An exposed sheet that mixes acids, bases and isoleucines poses an awkward chemical problem: a binder must cover the greasy patches while negotiating the charges between them. Here the sheet belongs to bacterial cyclic pyranopterin monophosphate synthase, and the binder is an antibody Fv. Every structure and every effect on binding comes from computational prediction, with nothing measured.

Target sequence: MSEHGFSHISKDGEPSMVDVGDKKVTDRIAIARAIVELGNEIVREITDNGFQTKKGPVFQVASLAGIMATKRTSDLIPLCHPLALNKADVDIKIISDTEAQVDCLVKTSGKTGVEMEALTGATVAALTIYDMCKAMSHEIKIKEVKLIHKSGGKKDYNAEEK

Starting design: VH: EVQLVQSGAEVKKPGSSVKVSCKASGGEDDDGDISWVRQAPGQGLEWMGGIDEFYKFPNYAQKFQGRVTITADESTSTAYMELSSLRSEDTAVYYCARQSKNLQNKIIWGQGTLVTVSS VL: NFMLTQPHSVSESPGKTVTISCTRSSGNIRMVLIYWYQQRPGSAPTTVIYRGDINSSGVPDRFSGSIDSSSNSASLTISGLKTEDEADYYCQSLRPDPQKWVFGGGTKLTVL

Binder residues are marked HC (heavy chain) or LC (light chain), and unmarked residues are the target's. Numbering is sequential along each chain and follows no antibody scheme.

At the start, HC Phe54 lies across target Asp89, Val90, Asp91, Asp103 and Leu105, while HC Asp33 and HC Asp52 both pair with Lys93. The light chain covers the stretch from Ile94 to Glu99 and forms salt bridges with Arg33 and Arg44. Each mutant is made from, and compared with, the best design so far, called the reference.

Q: What happens on mutating LC Leu33 to Phe?

A: Binding is predicted to weaken greatly. This CDR-L1 leucine rests against target Ile94, Ile95 and Ser96. The larger, rigid ring may fit poorly there, but the mutant cannot be placed on the target with confidence, so its contacts are unknown. The starting design remains the reference.

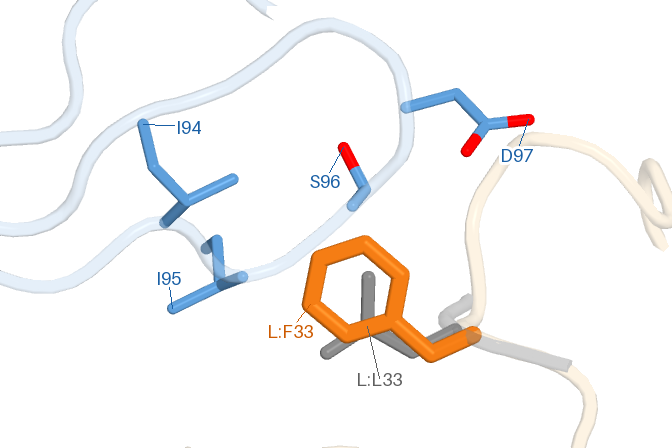
LC Leu33 to Phe, with the old side chain in gray, the new one in orange, and target Ile94, Ile95, Ser96 and Asp97 in blue. Only one of the repeated predictions is pictured each time, with dashes for its possible hydrogen bonds; the description keeps to bonds found in a majority of the models.

Q: How does the design respond to HC Asn102 to Pro?

A: Predicted binding is essentially unchanged. The asparagine, in CDR-H3, has no lasting contact with the target, and proline only grazes Phe51. The loop seems to tolerate a more restricted backbone without profiting from it, and the mutation is not kept.

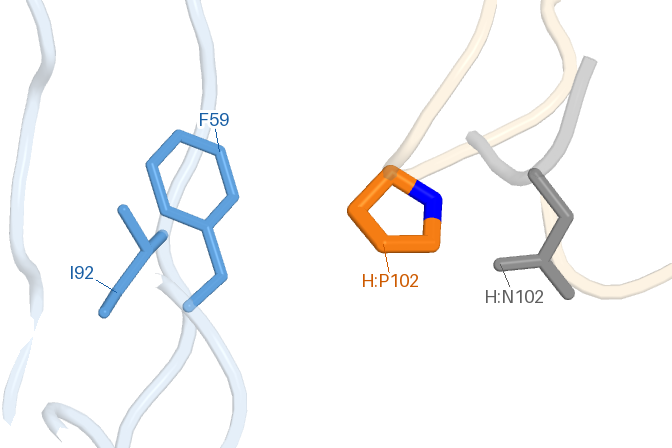
HC Asn102 to Pro, with the old binder laid onto the new pose, beside target Phe59 and Ile92.

Q: What does reversing a charge in CDR-H2, HC Asp52 to Arg, do?

A: It is predicted to strengthen binding, and this mutant becomes the reference. The aspartate's salt bridge with target Lys93 gives way to arginine bridges with Asp103 and Glu160, though the new positive charge lies near Arg33 and Lys93. Elsewhere, LC Asp97 gains a bridge to Lys146 and approaches the like-charged Glu144, while LC Arg51 loses its hydrogen bond to Thr47. The benefit could come from adding arginine or from removing aspartate.

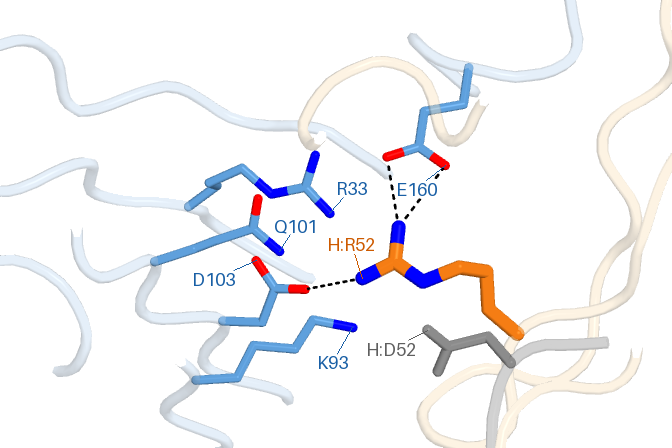
HC Asp52 to Arg among target Arg33, Lys93, Gln101, Asp103 and Glu160.

Q: What about a neutral residue there, HC Arg52 to Gln?

A: The complex is predicted to be about as stable, so arginine stays. Glutamine only brushes Lys93, giving up both salt bridges along with the repulsions. LC Pro96 gains contact with Lys93, and HC Leu103 leaves Phe51. The arginine's bridges thus look dispensable, suggesting that the earlier gain owes more to removing an acid near the target's own acids.

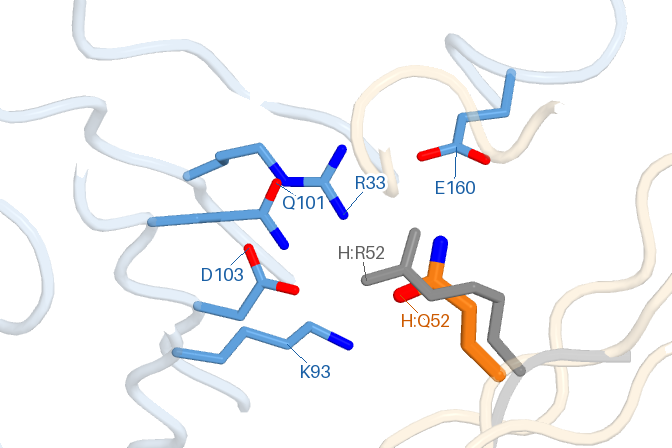
HC Arg52 to Gln among target Arg33, Lys93, Gln101, Asp103 and Glu160.

Q: With HC Arg52 in place, how does LC Leu33 to Phe fare?

A: It is predicted to destabilize the complex and is dropped. The ring meets Ile94, Ile95 and Ser96 as leucine does, but LC Arg30 loses its packing and backbone hydrogen bond with target Asp97, and HC Tyr55 leaves Ile148. Extra bulk may disturb how the loop sits.

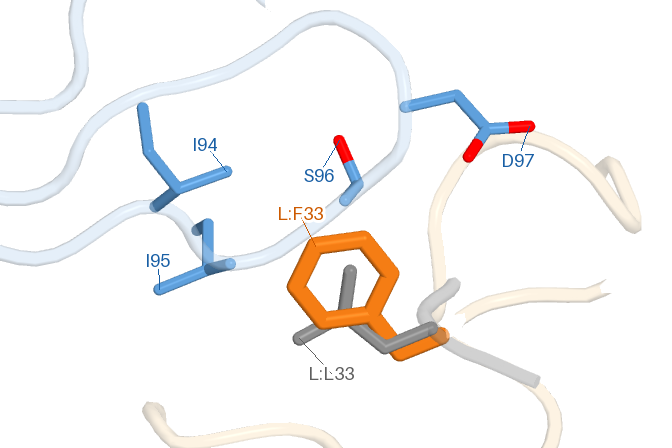
LC Leu33 to Phe beside target Ile94, Ile95, Ser96 and Asp97.

Q: And HC Asn102 to Pro on this reference?

A: It makes no appreciable predicted difference, and asparagine stays. Neither residue holds a contact with the target. HC Leu103 picks up Phe59 and LC Pro96 picks up Lys93, while LC Asp97 loses its bridge to Lys146. These shifts may cancel or simply matter little.

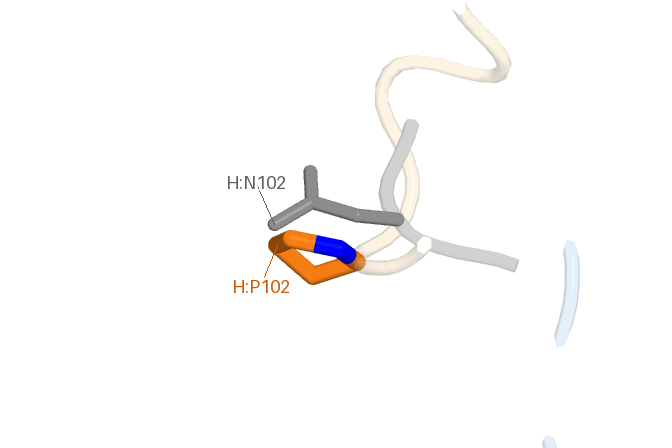
HC Asn102 to Pro, with no target residue near enough to draw.

Q: What follows from HC Phe54 to Thr?

A: The result is a predicted loss, so phenylalanine is retained. Its ring projects from CDR-H2 over five target residues, including Val90 and Leu105, whereas the small threonine keeps hold of none. Neighboring HC Tyr55 shifts onto Leu105, losing Ile148 and its hydrogen bond to Arg33. A broad side chain seems to suit this patch of sheet.

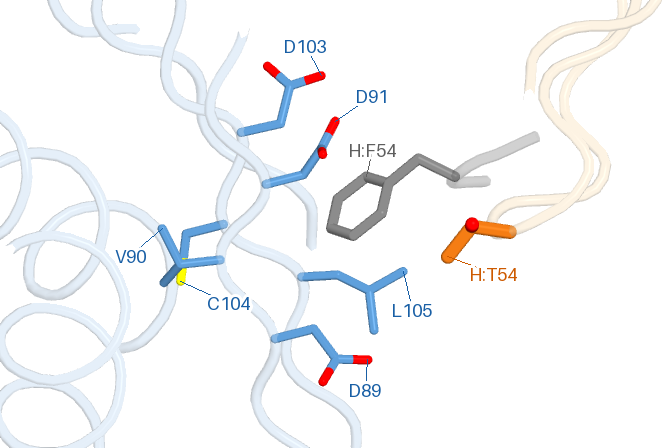
HC Phe54 to Thr with target Asp89, Val90, Asp91, Asp103, Cys104 and Leu105.

Q: In CDR-L3, what is the effect of LC Pro96 to Tyr?

A: It is predicted to stabilize the complex, and the mutant becomes the reference. Proline contacts only target Ile95, while tyrosine lies against both Ile95 and Lys93. An aromatic ring can cover the hydrocarbon stem of a lysine, which plausibly explains the gain even though LC Leu33 loses contact with Ile94.

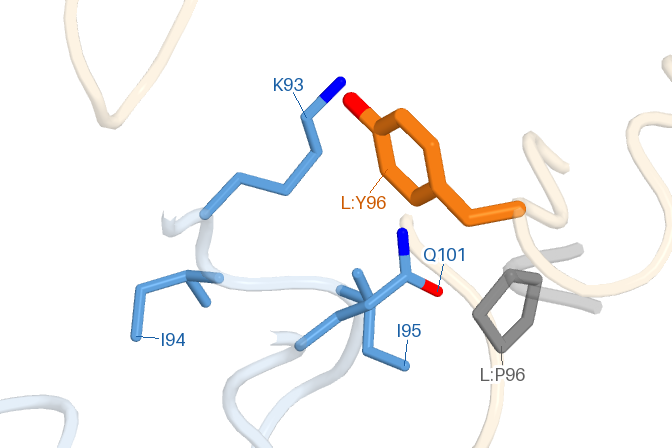
LC Pro96 to Tyr beside target Lys93, Ile94, Ile95 and Gln101.

Q: How does HC Phe54 to Arg compare with this reference?

A: It is predicted to weaken binding and is set aside. Arginine forms salt bridges with Asp89 and Asp91, but of the ring's packing it preserves only that against Asp91. HC Tyr55 again abandons Arg33 and Ile148, now for Asp89 and Leu105. HC Leu103 also leaves Phe51, and HC Arg52 nears the like-charged Lys93. Together with the threonine result, this suggests that broad coverage matters more here than charge pairing.

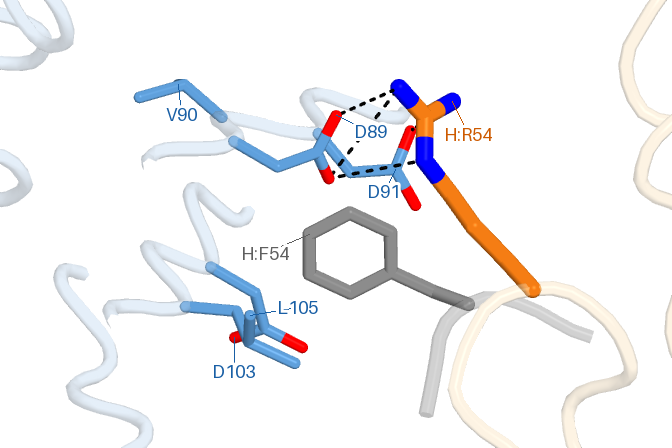
HC Phe54 to Arg with target Asp89, Val90, Asp91, Asp103 and Leu105.

Q: What does LC Leu33 to Phe do alongside LC Tyr96?

A: It brings a predicted loss, and leucine stays. The ring adds Ile94 to leucine's contacts with Ile95 and Ser96, and HC Asn105 gains a hydrogen bond to the Ile94 backbone. These contacts do not explain the outcome, but phenylalanine has now fared poorly in three backgrounds.

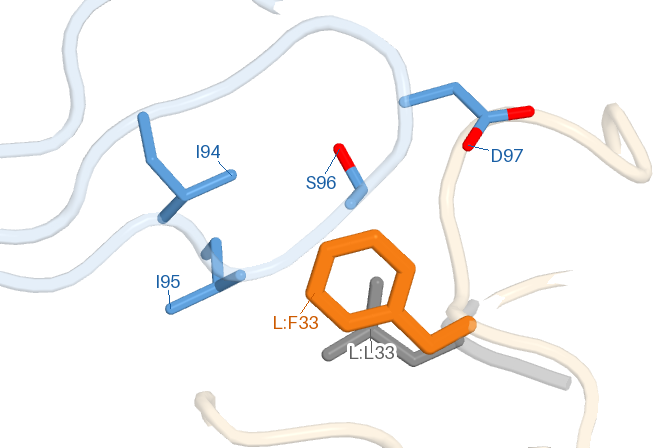
LC Leu33 to Phe with target Ile94, Ile95, Ser96 and Asp97.

Q: What comes of adding a charge to CDR-L1 with LC Met31 to Lys?

A: Predicted binding holds level, and the reference stands. Methionine leans on target Glu99. Lysine instead forms a salt bridge with Glu37 and a hydrogen bond with Thr98, but comes close to Lys143. That repulsion and the lost packing may offset the new polar contacts.

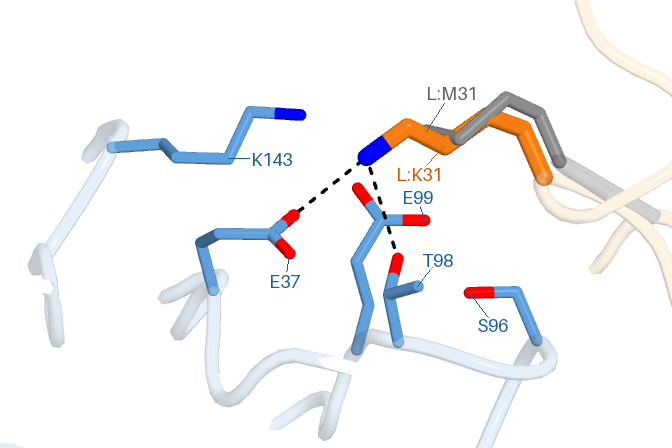
LC Met31 to Lys among target Glu37, Ser96, Thr98, Glu99 and Lys143.

Q: How does LC Pro98 to Ile turn out?

A: The complex is predicted to be destabilized, so proline is kept. Neither side chain engages the target steadily, but adjacent LC Asp97 trades its packing and salt bridge with Arg33 for a backbone hydrogen bond, and moves away from Glu144. Proline's rigidity probably helps CDR-L3 aim that aspartate.

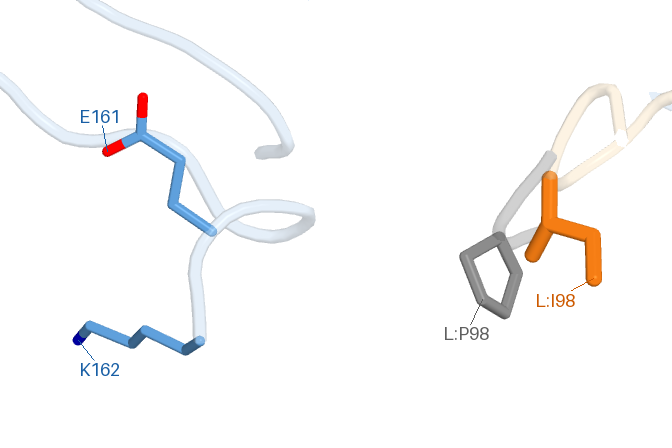
LC Pro98 to Ile with target Glu161 and Lys162.

Q: What about LC Val32 to Met?

A: There is neither a predicted gain nor a loss, and valine stays. This CDR-L1 residue skims target Ile95 and Ser96, and the longer methionine adds only a glancing contact with target Asp97. Apparently neither buries much surface.

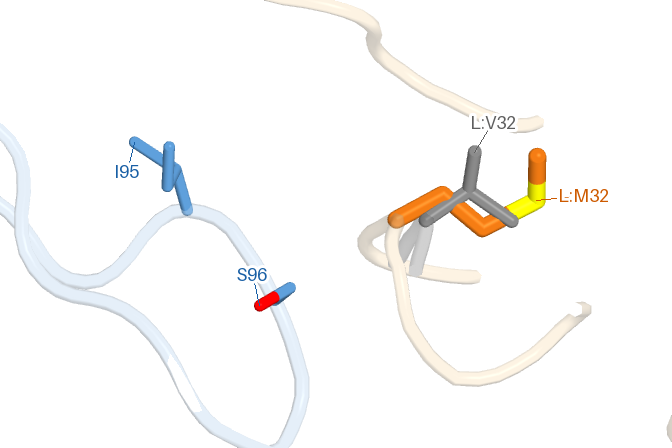
LC Val32 to Met beside target Ile95 and Ser96.

Q: What happens with LC Met31 to Asp?

A: Binding is predicted to weaken, and the mutation is discarded. The short aspartate loses the packing against Glu99 and scarcely reaches Ile95 and Ser96, although HC Asn105 gains a hydrogen bond to the Ile94 backbone. Since lysine also gives up that packing and is tolerated, the likely trouble is an acid near the target's acids, with no new pairing of its own.

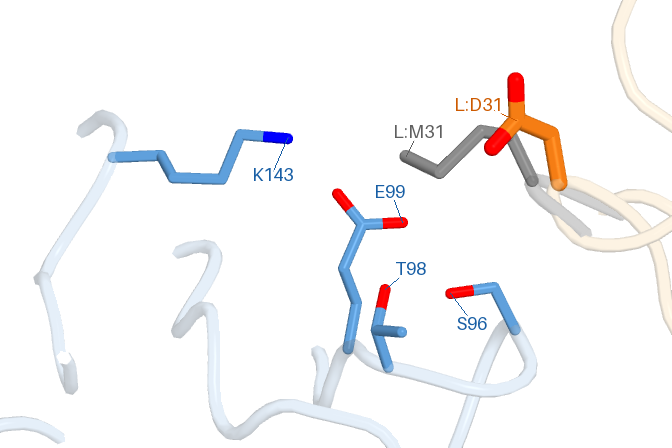
LC Met31 to Asp among target Ser96, Thr98, Glu99 and Lys143.

Q: How does the complex respond to LC Asp97 to Trp?

A: The predicted loss is large, and aspartate is retained. Tryptophan lies against Arg33 and Ile148 and removes the repulsion with Glu144, but it cannot form aspartate's salt bridges with Arg33 and Lys146. HC Arg52 meanwhile pairs with Asp91 and nears Lys93. The lost charge pairing is a likely cause, perhaps compounded by the ring's bulk.

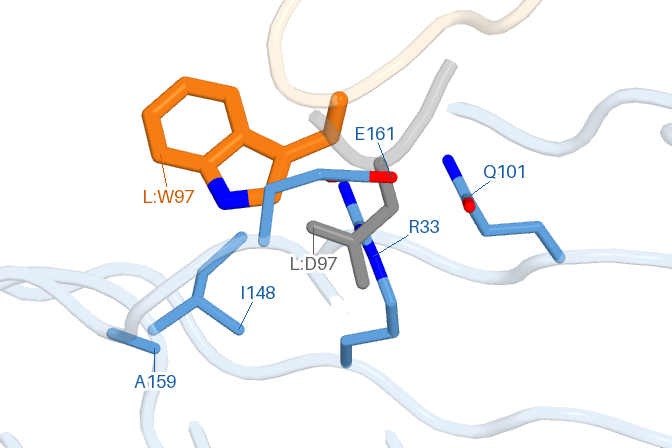
LC Asp97 to Trp, with the old binder laid onto the new pose, among target Arg33, Gln101, Ile148, Ala159 and Glu161.

Q: What is the effect of HC Arg52 to Tyr?

A: Predicted stability is much the same, so arginine stays. In this reference the arginine no longer shows its earlier salt bridges and merely sits near the like-charged Arg33. Tyrosine rests against Glu160 and hydrogen bonds to it, while HC Asn105 gains its bond to the Ile94 backbone and HC Leu103 leaves Phe51. With three dissimilar residues faring alike, what probably counts is the absence of aspartate.

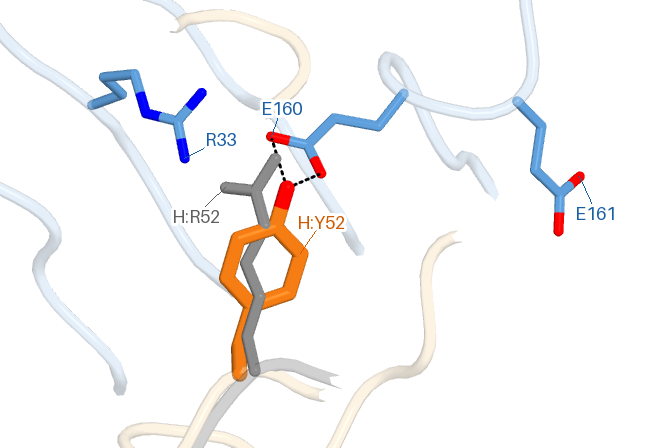
HC Arg52 to Tyr beside target Arg33, Glu160 and Glu161.

The best design overall carries two mutations, HC Asp52 to Arg and LC Pro96 to Tyr. It is predicted to bind more strongly than the starting design, with moderate confidence in the modelled interface.

Final design: VH: EVQLVQSGAEVKKPGSSVKVSCKASGGEDDDGDISWVRQAPGQGLEWMGGIREFYKFPNYAQKFQGRVTITADESTSTAYMELSSLRSEDTAVYYCARQSKNLQNKIIWGQGTLVTVSS VL: NFMLTQPHSVSESPGKTVTISCTRSSGNIRMVLIYWYQQRPGSAPTTVIYRGDINSSGVPDRFSGSIDSSSNSASLTISGLKTEDEADYYCQSLRYDPQKWVFGGGTKLTVL

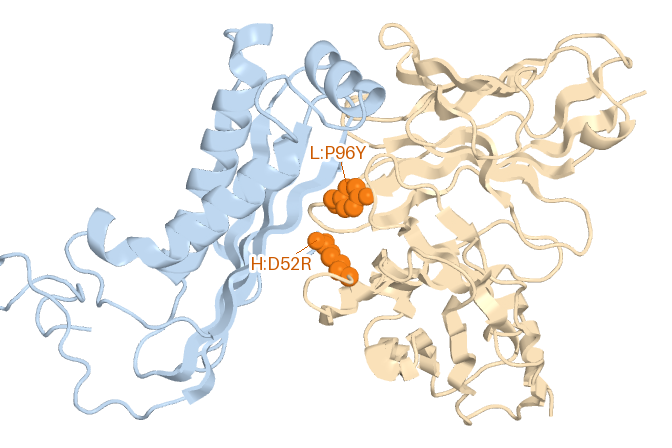
The whole final complex, with the target in pale blue, the binder in pale orange, and HC Arg52 and LC Tyr96 as orange spheres.

For this target, the predictions favor aromatic coverage of the sheet combined with a well-placed acid. They favor a broad ring at HC 54, over Val90, Leu105 and the surrounding aspartates, and tyrosine at LC 96, against Lys93 and Ile95. The acid belongs at LC 97, paired with Arg33 and apparently positioned by proline at LC 98. Leucine suits LC 33, against Ile95 and Ser96. HC 52 accepts arginine, glutamine or tyrosine, LC 31 accepts methionine or lysine, and the mutations tried at HC 102 and LC 32 make little difference.

The predictions disfavor aspartate at HC 52 or LC 31, phenylalanine at LC 33, threonine or arginine at HC 54, tryptophan at LC 97 and isoleucine at LC 98. On a surface of such mixed charge, a new salt bridge alone is a poor guide, so weigh it against the packing it replaces and the neighbors it moves.